# Molecular Recognition of the Thioesterase PaaI by a Minibinder

The target is the bacterial acyl-coenzyme A thioesterase PaaI.

Target sequence: MSHNAWRNARAMYENDACAQAYGIDIIEMDEGVAVLTMTVTPQMLNGHKSCHGGQLFTLADTAFAYACNSQGLAAVASGCTIDFVRPAFAQDKLTATAQVRHQGKQTGVYDIEIVNQEHKTVALFRGKSHRIGGTITGEA

Starting binder: DTYIEMIEDMLKFQTDKYFRRALRAFADALKEAEKSGDPEERRSWIRMYRRLARRYGYEVRDNQ

Modelled complex:
Amino acid sequence: MSHNAWRNARAMYENDACAQAYGIDIIEMDEGVAVLTMTVTPQMLNGHKSCHGGQLFTLADTAFAYACNSQGLAAVASGCTIDFVRPAFAQDKLTATAQVRHQGKQTGVYDIEIVNQEHKTVALFRGKSHRIGGTITGEA
Amino acid sequence: DTYIEMIEDMLKFQTDKYFRRALRAFADALKEAEKSGDPEERRSWIRMYRRLARRYGYEVRDNQ
Repeated sequence: MSHNAWRNARAMYENDACAQAYGIDIIEMDEGVAVLTMTVTPQMLNGHKSCHGGQLFTLADTAFAYACNSQGLAAVASGCTIDFVRPAFAQDKLTATAQVRHQGKQTGVYDIEIVNQEHKTVALFRGKSHRIGGTITGEA
Repeated sequence: DTYIEMIEDMLKFQTDKYFRRALRAFADALKEAEKSGDPEERRSWIRMYRRLARRYGYEVRDNQ
């Protein structure tokens, strides 16, 4: 179970230029579960010296993508919402936890929470996934 | 395989449940890659292991 989820995550991460460029690391994989981390860098800050919402979105969306593809069936996002709860600042160590809430044959619903190093919620994200047929090994 | 041995040794000491699950998956994946003889898959798993190990404070040198 977590063994296969890690295999699917490796296949995706090898060519994930975005995750690699932002220093997004995968620390846990299971079926419908992905836990990712990102340290906020100065280049991610807005003019108020807090992490841009787009960077928080990227972290949450990345965690969502790994969770919804964790069983190997190729899936894409069909929609999402994000709520920004608390600002994040340079050097904050953010953890995004993605967890399936419902997975049908074609569509899934996943919740993603971003917390900081003090375990306080920074953002909440809900994603809807759609399976497009085929597997993620070279078919996406 | 040196990486498999290092991972199995780390499992004797590690208490973080996420890290332990990842280490088991990497060791199993490396054993399978060794049997199948796919060197690119083996290198890919080693790269992923190194990223995670460094995050947990372990220095993994590939040029030793």

Every structure and binding effect described here comes from computed models of the complex, and none is measured.

## The surface around target W6, R7 and R10

Step 1 applies E32Y+M48Y to the starting binder, which serves as the current lead. Binder E32 forms a salt bridge with target R7, and M48 lies against target W6, R10 and Y13. With these mutations, the binder is predicted to bind less tightly. No reliable pose emerges. Lost charge pairing or crowding by a rigid ring at position 48 could be responsible.

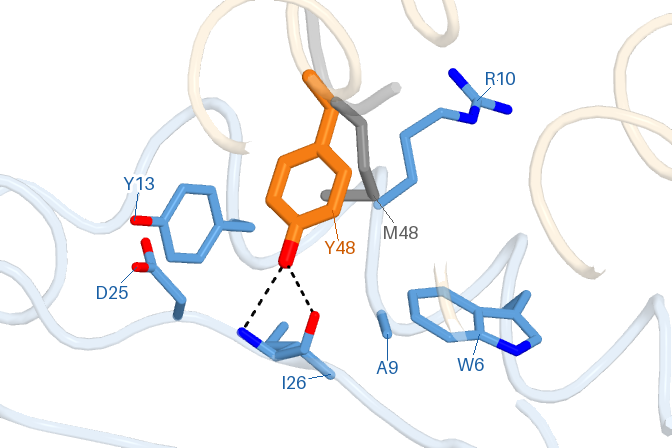
M48Y near target W6, R10 and Y13, with the old side chain gray, the new one orange and target residues blue. Throughout, dashed lines are the polar contacts of just the one model drawn; the text follows the consensus of the predictions, so the two can differ.

Step 2, Y18Q+A22L+R51S, replaces residues that touch target E28, W6 and Y13, respectively. The variant is a weaker predicted binder than the current lead. Its placement is uncertain, so the removal of two large side chains cannot be separated from the added bulk beside W6.

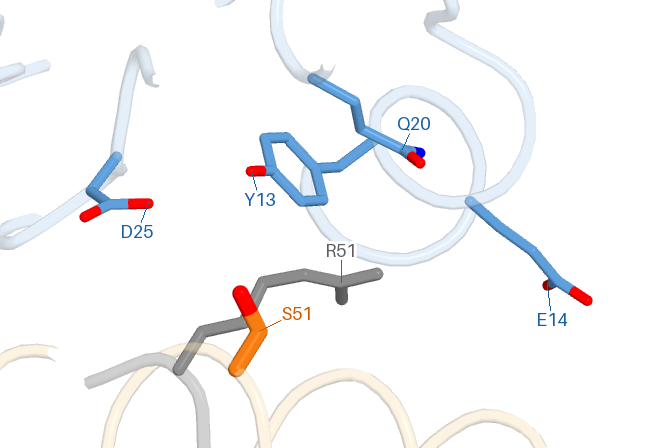
R51S with target Y13, E14, Q20 and D25.

Step 3, A29D, changes a helix 2 alanine that only grazes target R7. The mutation appears to impair binding in the model, which settles on no clear pose. A nearby arginine does not guarantee a salt bridge, and the aspartate may be too enclosed or too close to the binder's own D28 and E32.

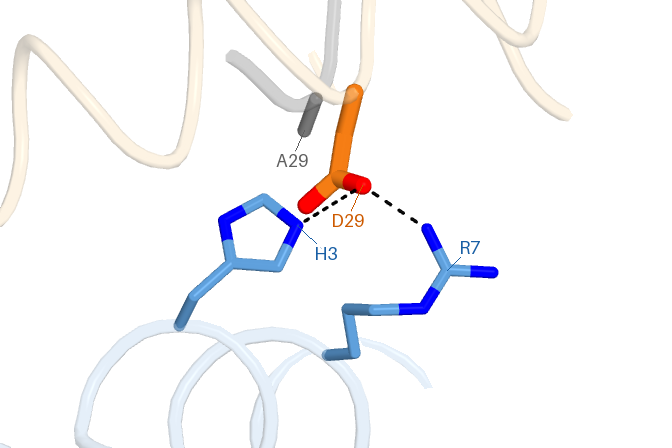
A29D beside target H3 and R7.

Step 4 is A22L+D28Y+S44I. A22 rests on target W6, D28 brushes H3 and R7, and S44 hydrogen-bonds to R10 and E14. Predicted engagement of the target falls, and the pose is unresolved. Isoleucine cannot make serine's hydrogen bonds, although either leucine or tyrosine could also contribute.

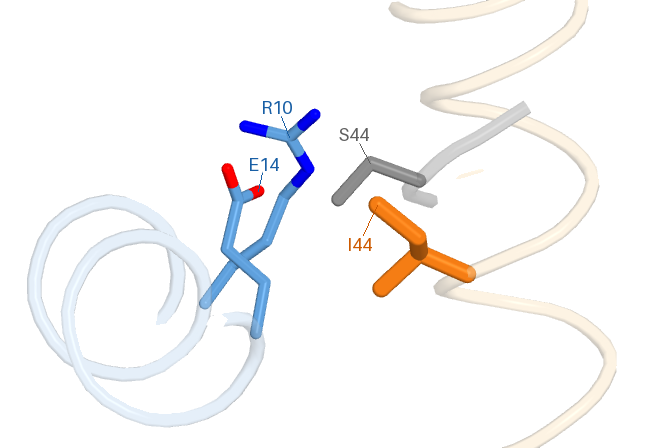
S44I next to target R10 and E14.

Step 5, D28Q+E32D, alters the residue brushing target H3 and R7 and the acid paired with R7. The binder is predicted to hold the target about as tightly as before. Q28 lies against H3 and D32 keeps the salt bridge, suggesting that a shorter acid serves here. The current lead stays.

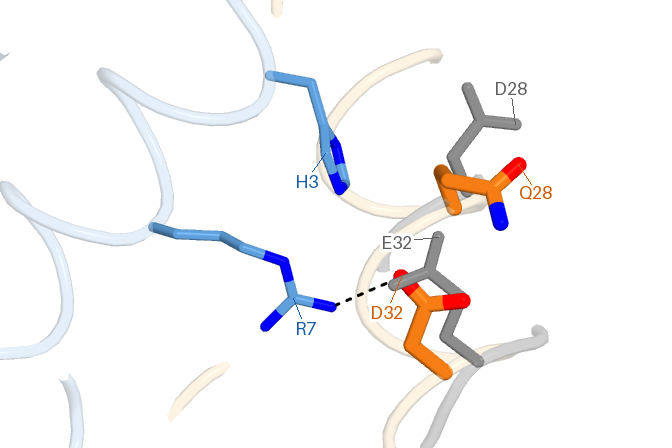
D28Q+E32D with target H3 and R7.

Step 6, E32L, removes that partner of target R7 on its own. The variant ranks as a weaker predicted binder and has no dependable pose. Together with the tyrosine and aspartate variants, this suggests that the starting design prefers an acid at position 32.

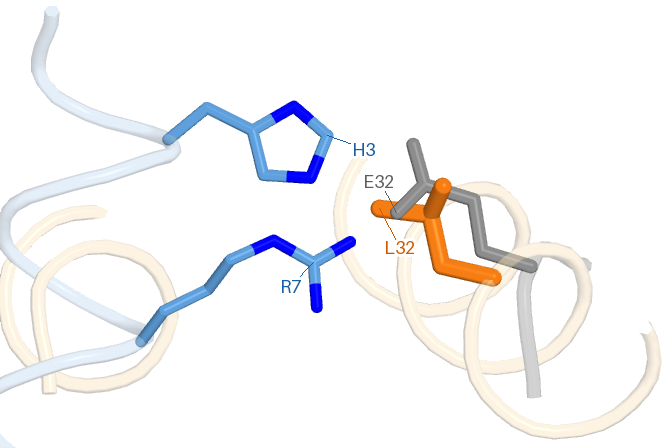
E32L near target H3 and R7, with the variant laid onto the earlier design's pose.

Step 7 is W45Y+R51F. Binder W45 spans target W6, R7 and R10, while R51 contacts Y13. The pair appears to impair modelled binding, leaving the pose in doubt. Tyrosine offers less surface than tryptophan, and phenylalanine lacks arginine's charge and flexibility, so either may matter.

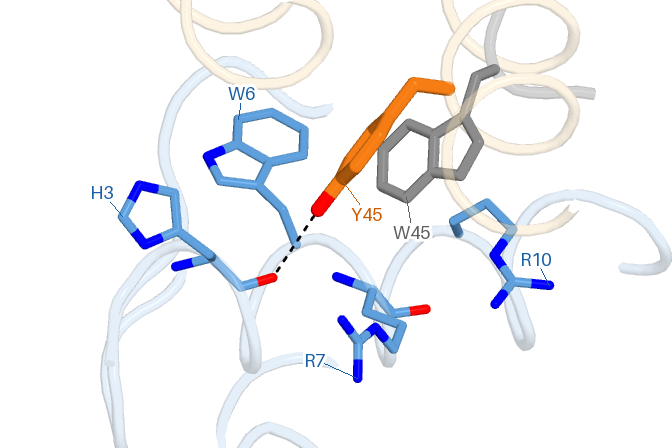
W45Y among target H3, W6, R7 and R10.

Step 8, D28N+R47V, changes the light contact with target H3 and R7 and the arginine paired with target E14. Predicted engagement is reduced, without a trustworthy pose. Valine forfeits the salt bridge and suits helices poorly, but its effect is not isolated.

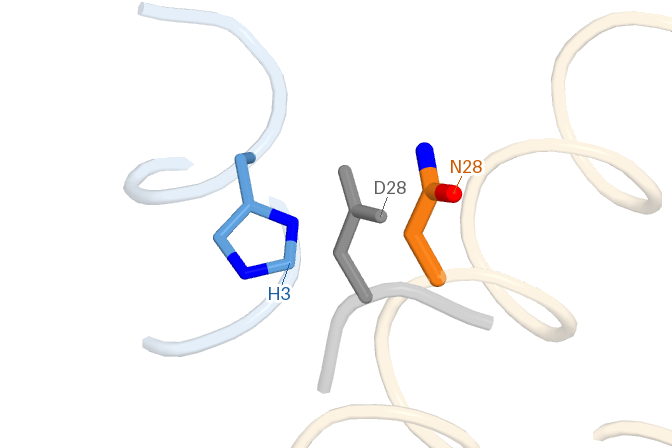
D28N beside target H3.

## Target H3 and the neighboring strands

Step 9 is D28F+R55K. D28 barely reaches target H3 and R7, while R55 lies against target T37 and hydrogen-bonds to it. With this pair, the binder is predicted to bind far more tightly, and the variant becomes the current lead.

F28 now packs against H3. K55 forms a salt bridge with target D25, lies along D25 and T37, and hydrogen-bonds to the backbone of G23 and T37. Binder Y18 gains target I27 and V35, and A22 gains I27. The E32 bridge to R7 disappears, so it is evidently dispensable in this setting. A ring against histidine and an amine among several oxygen atoms both make chemical sense, and the gain cannot be assigned to just one.

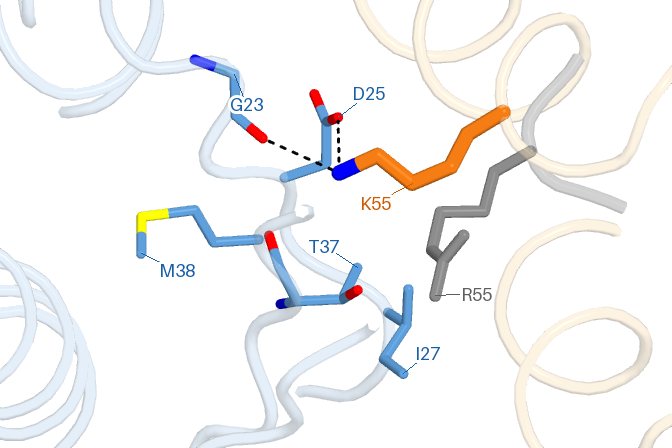
R55K with target G23, D25, I27, T37 and M38.

Step 10, F26W, enlarges a binder ring that contacts target W6. The variant is a much weaker predicted binder than the current lead. W26 makes no lasting target contact, A22 loses W6, and Y18 moves from target E28 and V35 to T95, V115 and H119. The larger ring probably fits poorly and displaces the binder.

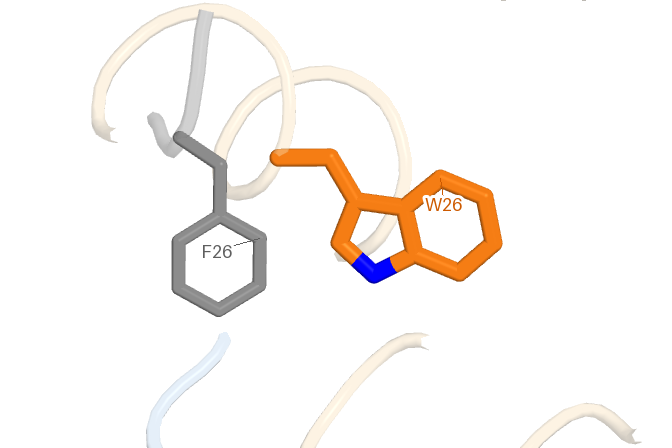
F26W, with the old binder laid onto the new pose and no target residue close enough to draw.

Step 11 is R24Q+E41W+M48S. In the current lead, R24 skims target M1, E41 contacts R10, and M48 contacts R10 and Y13. The combination appears to impair modelled binding severely, and no credible pose remains. Serine may leave a gap where methionine sat, though the bulky W41 is also a suspect.

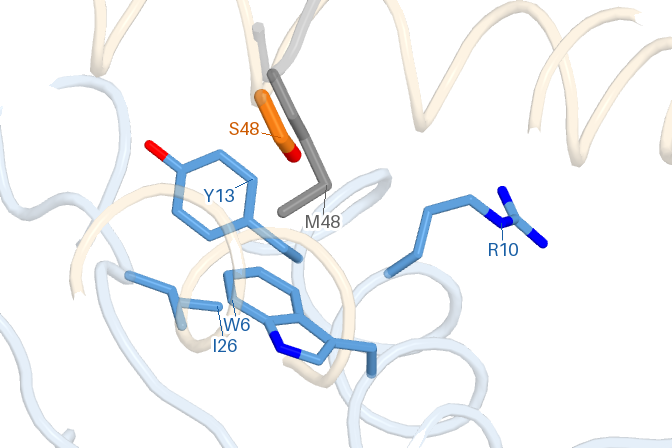
M48S near target W6, R10, Y13 and I26, with the variant laid onto the earlier design's pose.

Step 12, A29N, replaces an alanine that now has no steady target contact. Predicted engagement improves, and the mutation joins the current lead. N29 only lightly touches target H3, W6 and R7, which does not fully explain the gain. A neutral amide may suit this spot better than the aspartate of step 3, although that was tried in a different background.

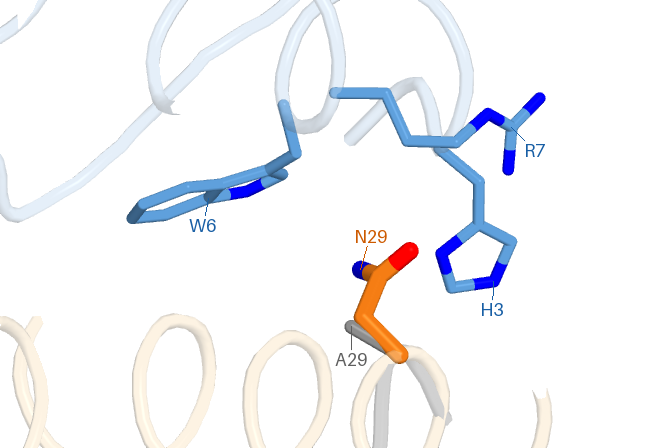
A29N near target H3, W6 and R7.

## The patch around target I27

Step 13 is Y18E+R54A+Y56F. Binder Y18 covers target I27, E28 and V35, R54 has no stable contact, and Y56 just reaches I27. With these mutations, the binder is predicted to bind far less tightly. E18 retains only I27, and neither A54 nor F56 holds a contact. A22 loses target W6 and K55 loses its packing against T37, while new contacts form with H3 and R7, suggesting a shifted binder.

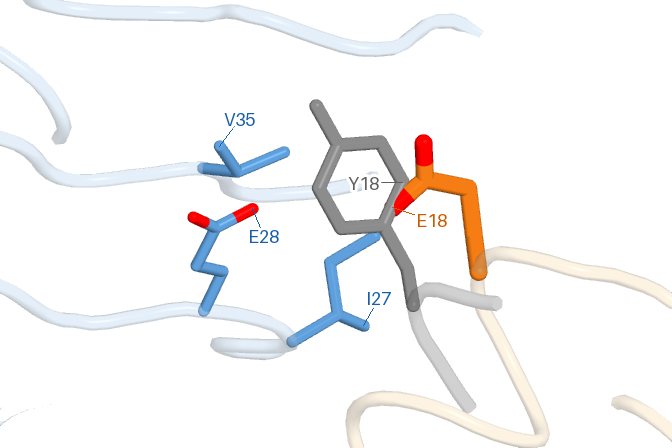
Y18E with target I27, E28 and V35.

Step 14 makes Y18E alone, replacing the same ring over target I27, E28 and V35. This variant is also a far weaker predicted binder. E18 touches I27 and hydrogen-bonds to target T95, but A22 again leaves W6. This mutation is therefore enough for a large loss, probably because it removes aromatic packing and brings a negative charge near target E28.

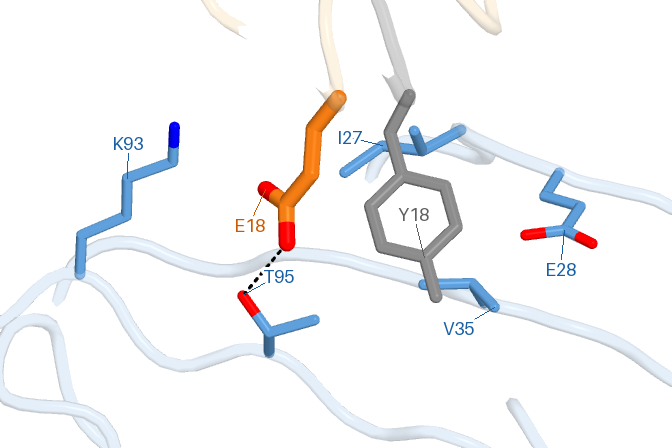
Y18E with target I27, E28, V35, K93 and T95.

Step 15, L52K, changes a helix 3 leucine that rests on target I27. The mutation appears to impair modelled binding sharply, and the binder finds no convincing position. Burying a charge against isoleucine is the likely cost.

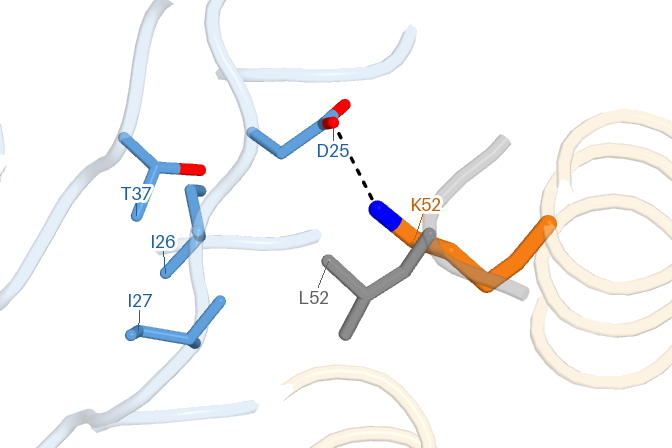
L52K with target D25, I26, I27 and T37.

Step 16 is I46L+R47N+Y56F. I46 has no steady target contact, R47 pairs with target E14, and Y56 grazes I27. Predicted engagement improves, and all three mutations enter the current lead.

F56 now packs against I27, and M48 regains target W6. N47 gives up the salt bridge and lightly touches Y13 and Q20, while L46 still makes no steady contact. Dropping the hydroxyl at position 56 may suit the nonpolar patch, but its share is unknown, and it did not offset Y18E in step 13.

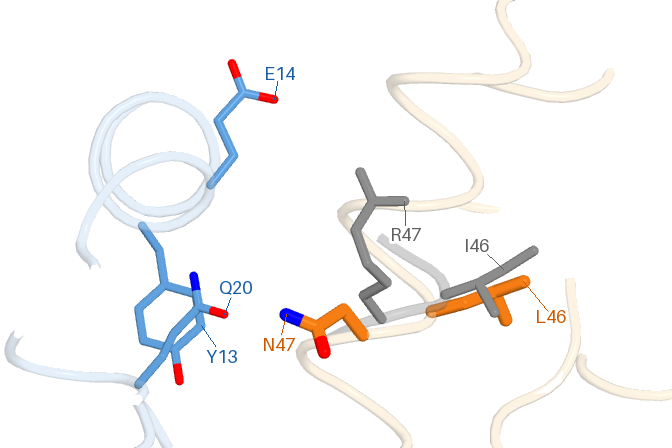
R47N and I46L with target Y13, E14 and Q20.

Step 17 is A25S+L52Q. Binder A25 sits against target M1 and W6, and L52 against I27. The binder is predicted to hold the target far less tightly, with no well-defined pose. Both mutations make a nonpolar contact polar. The result agrees with L52K, although S25 may add to the loss.

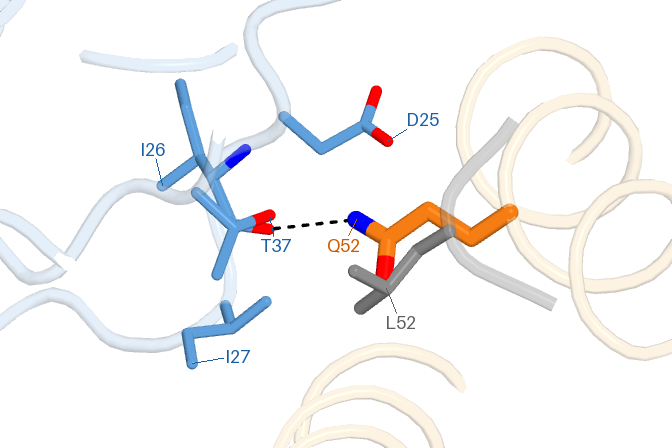
L52Q with target D25, I26, I27 and T37.

Step 18 is E5R+I7V+Y18E. The two helix 1 residues have no steady target contact, while Y18 covers target I27, E28 and V35. The variant is a far weaker predicted binder, and its pose is uncertain. Y18E probably accounts for much of this, given its effect alone.

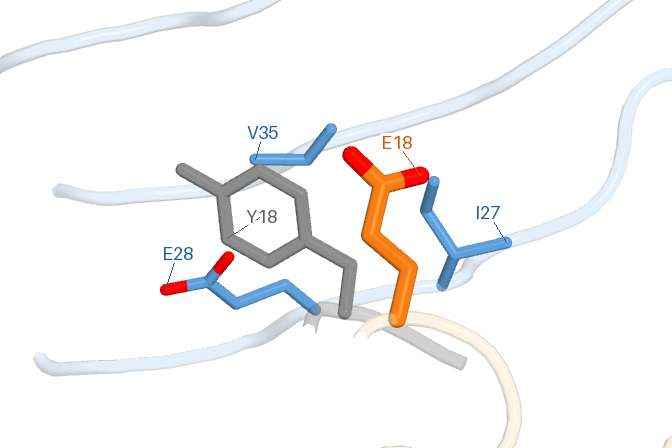
Y18E beside target I27, E28 and V35.

## The assembled interface

The best design is the lead from step 16, carrying D28F+A29N+I46L+R47N+R55K+Y56F. It is predicted to bind far better than the starting binder, with a confidently modelled interface.

Final binder: DTYIEMIEDMLKFQTDKYFRRALRAFAFNLKEAEKSGDPEERRSWLNMYRRLARKFGYEVRDNQ

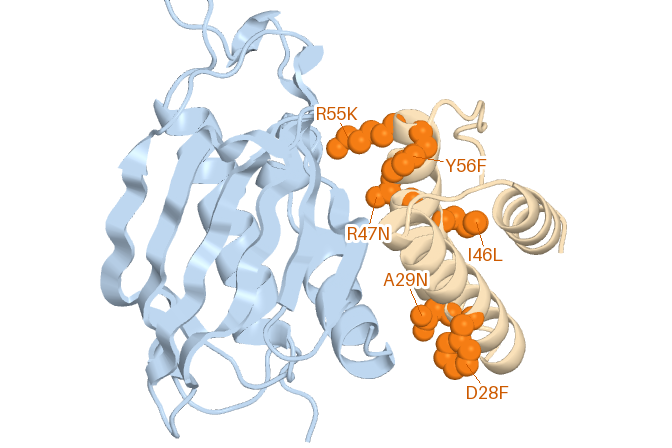
The final complex, with the target pale blue, the binder pale orange and side chains that differ from the start as orange spheres.

The predictions favor nonpolar cover over two linked patches. Around target W6 and R10, the binder uses small alanines at 22 and 25, phenylalanine at 26, tryptophan at 45 and flexible methionine at 48, with F28 against neighboring H3. Target I27 takes an aromatic Y18 and a hydrophobic L52, joined by A22 and F56.

Polar contacts border these patches. Binder K55 and R51 pair with target D25 and hydrogen-bond to the target backbone, R21 pairs with target E28, and S44 hydrogen-bonds to R10. Neutral asparagine is favored at 29, while the original salt bridges from positions 32 and 47 prove dispensable in the later designs.

The predictions argue against an acid at 18, a charged or polar residue at 52 and tryptophan at 26. In the starting background, they also disfavor aspartate at 29 and leucine at 32.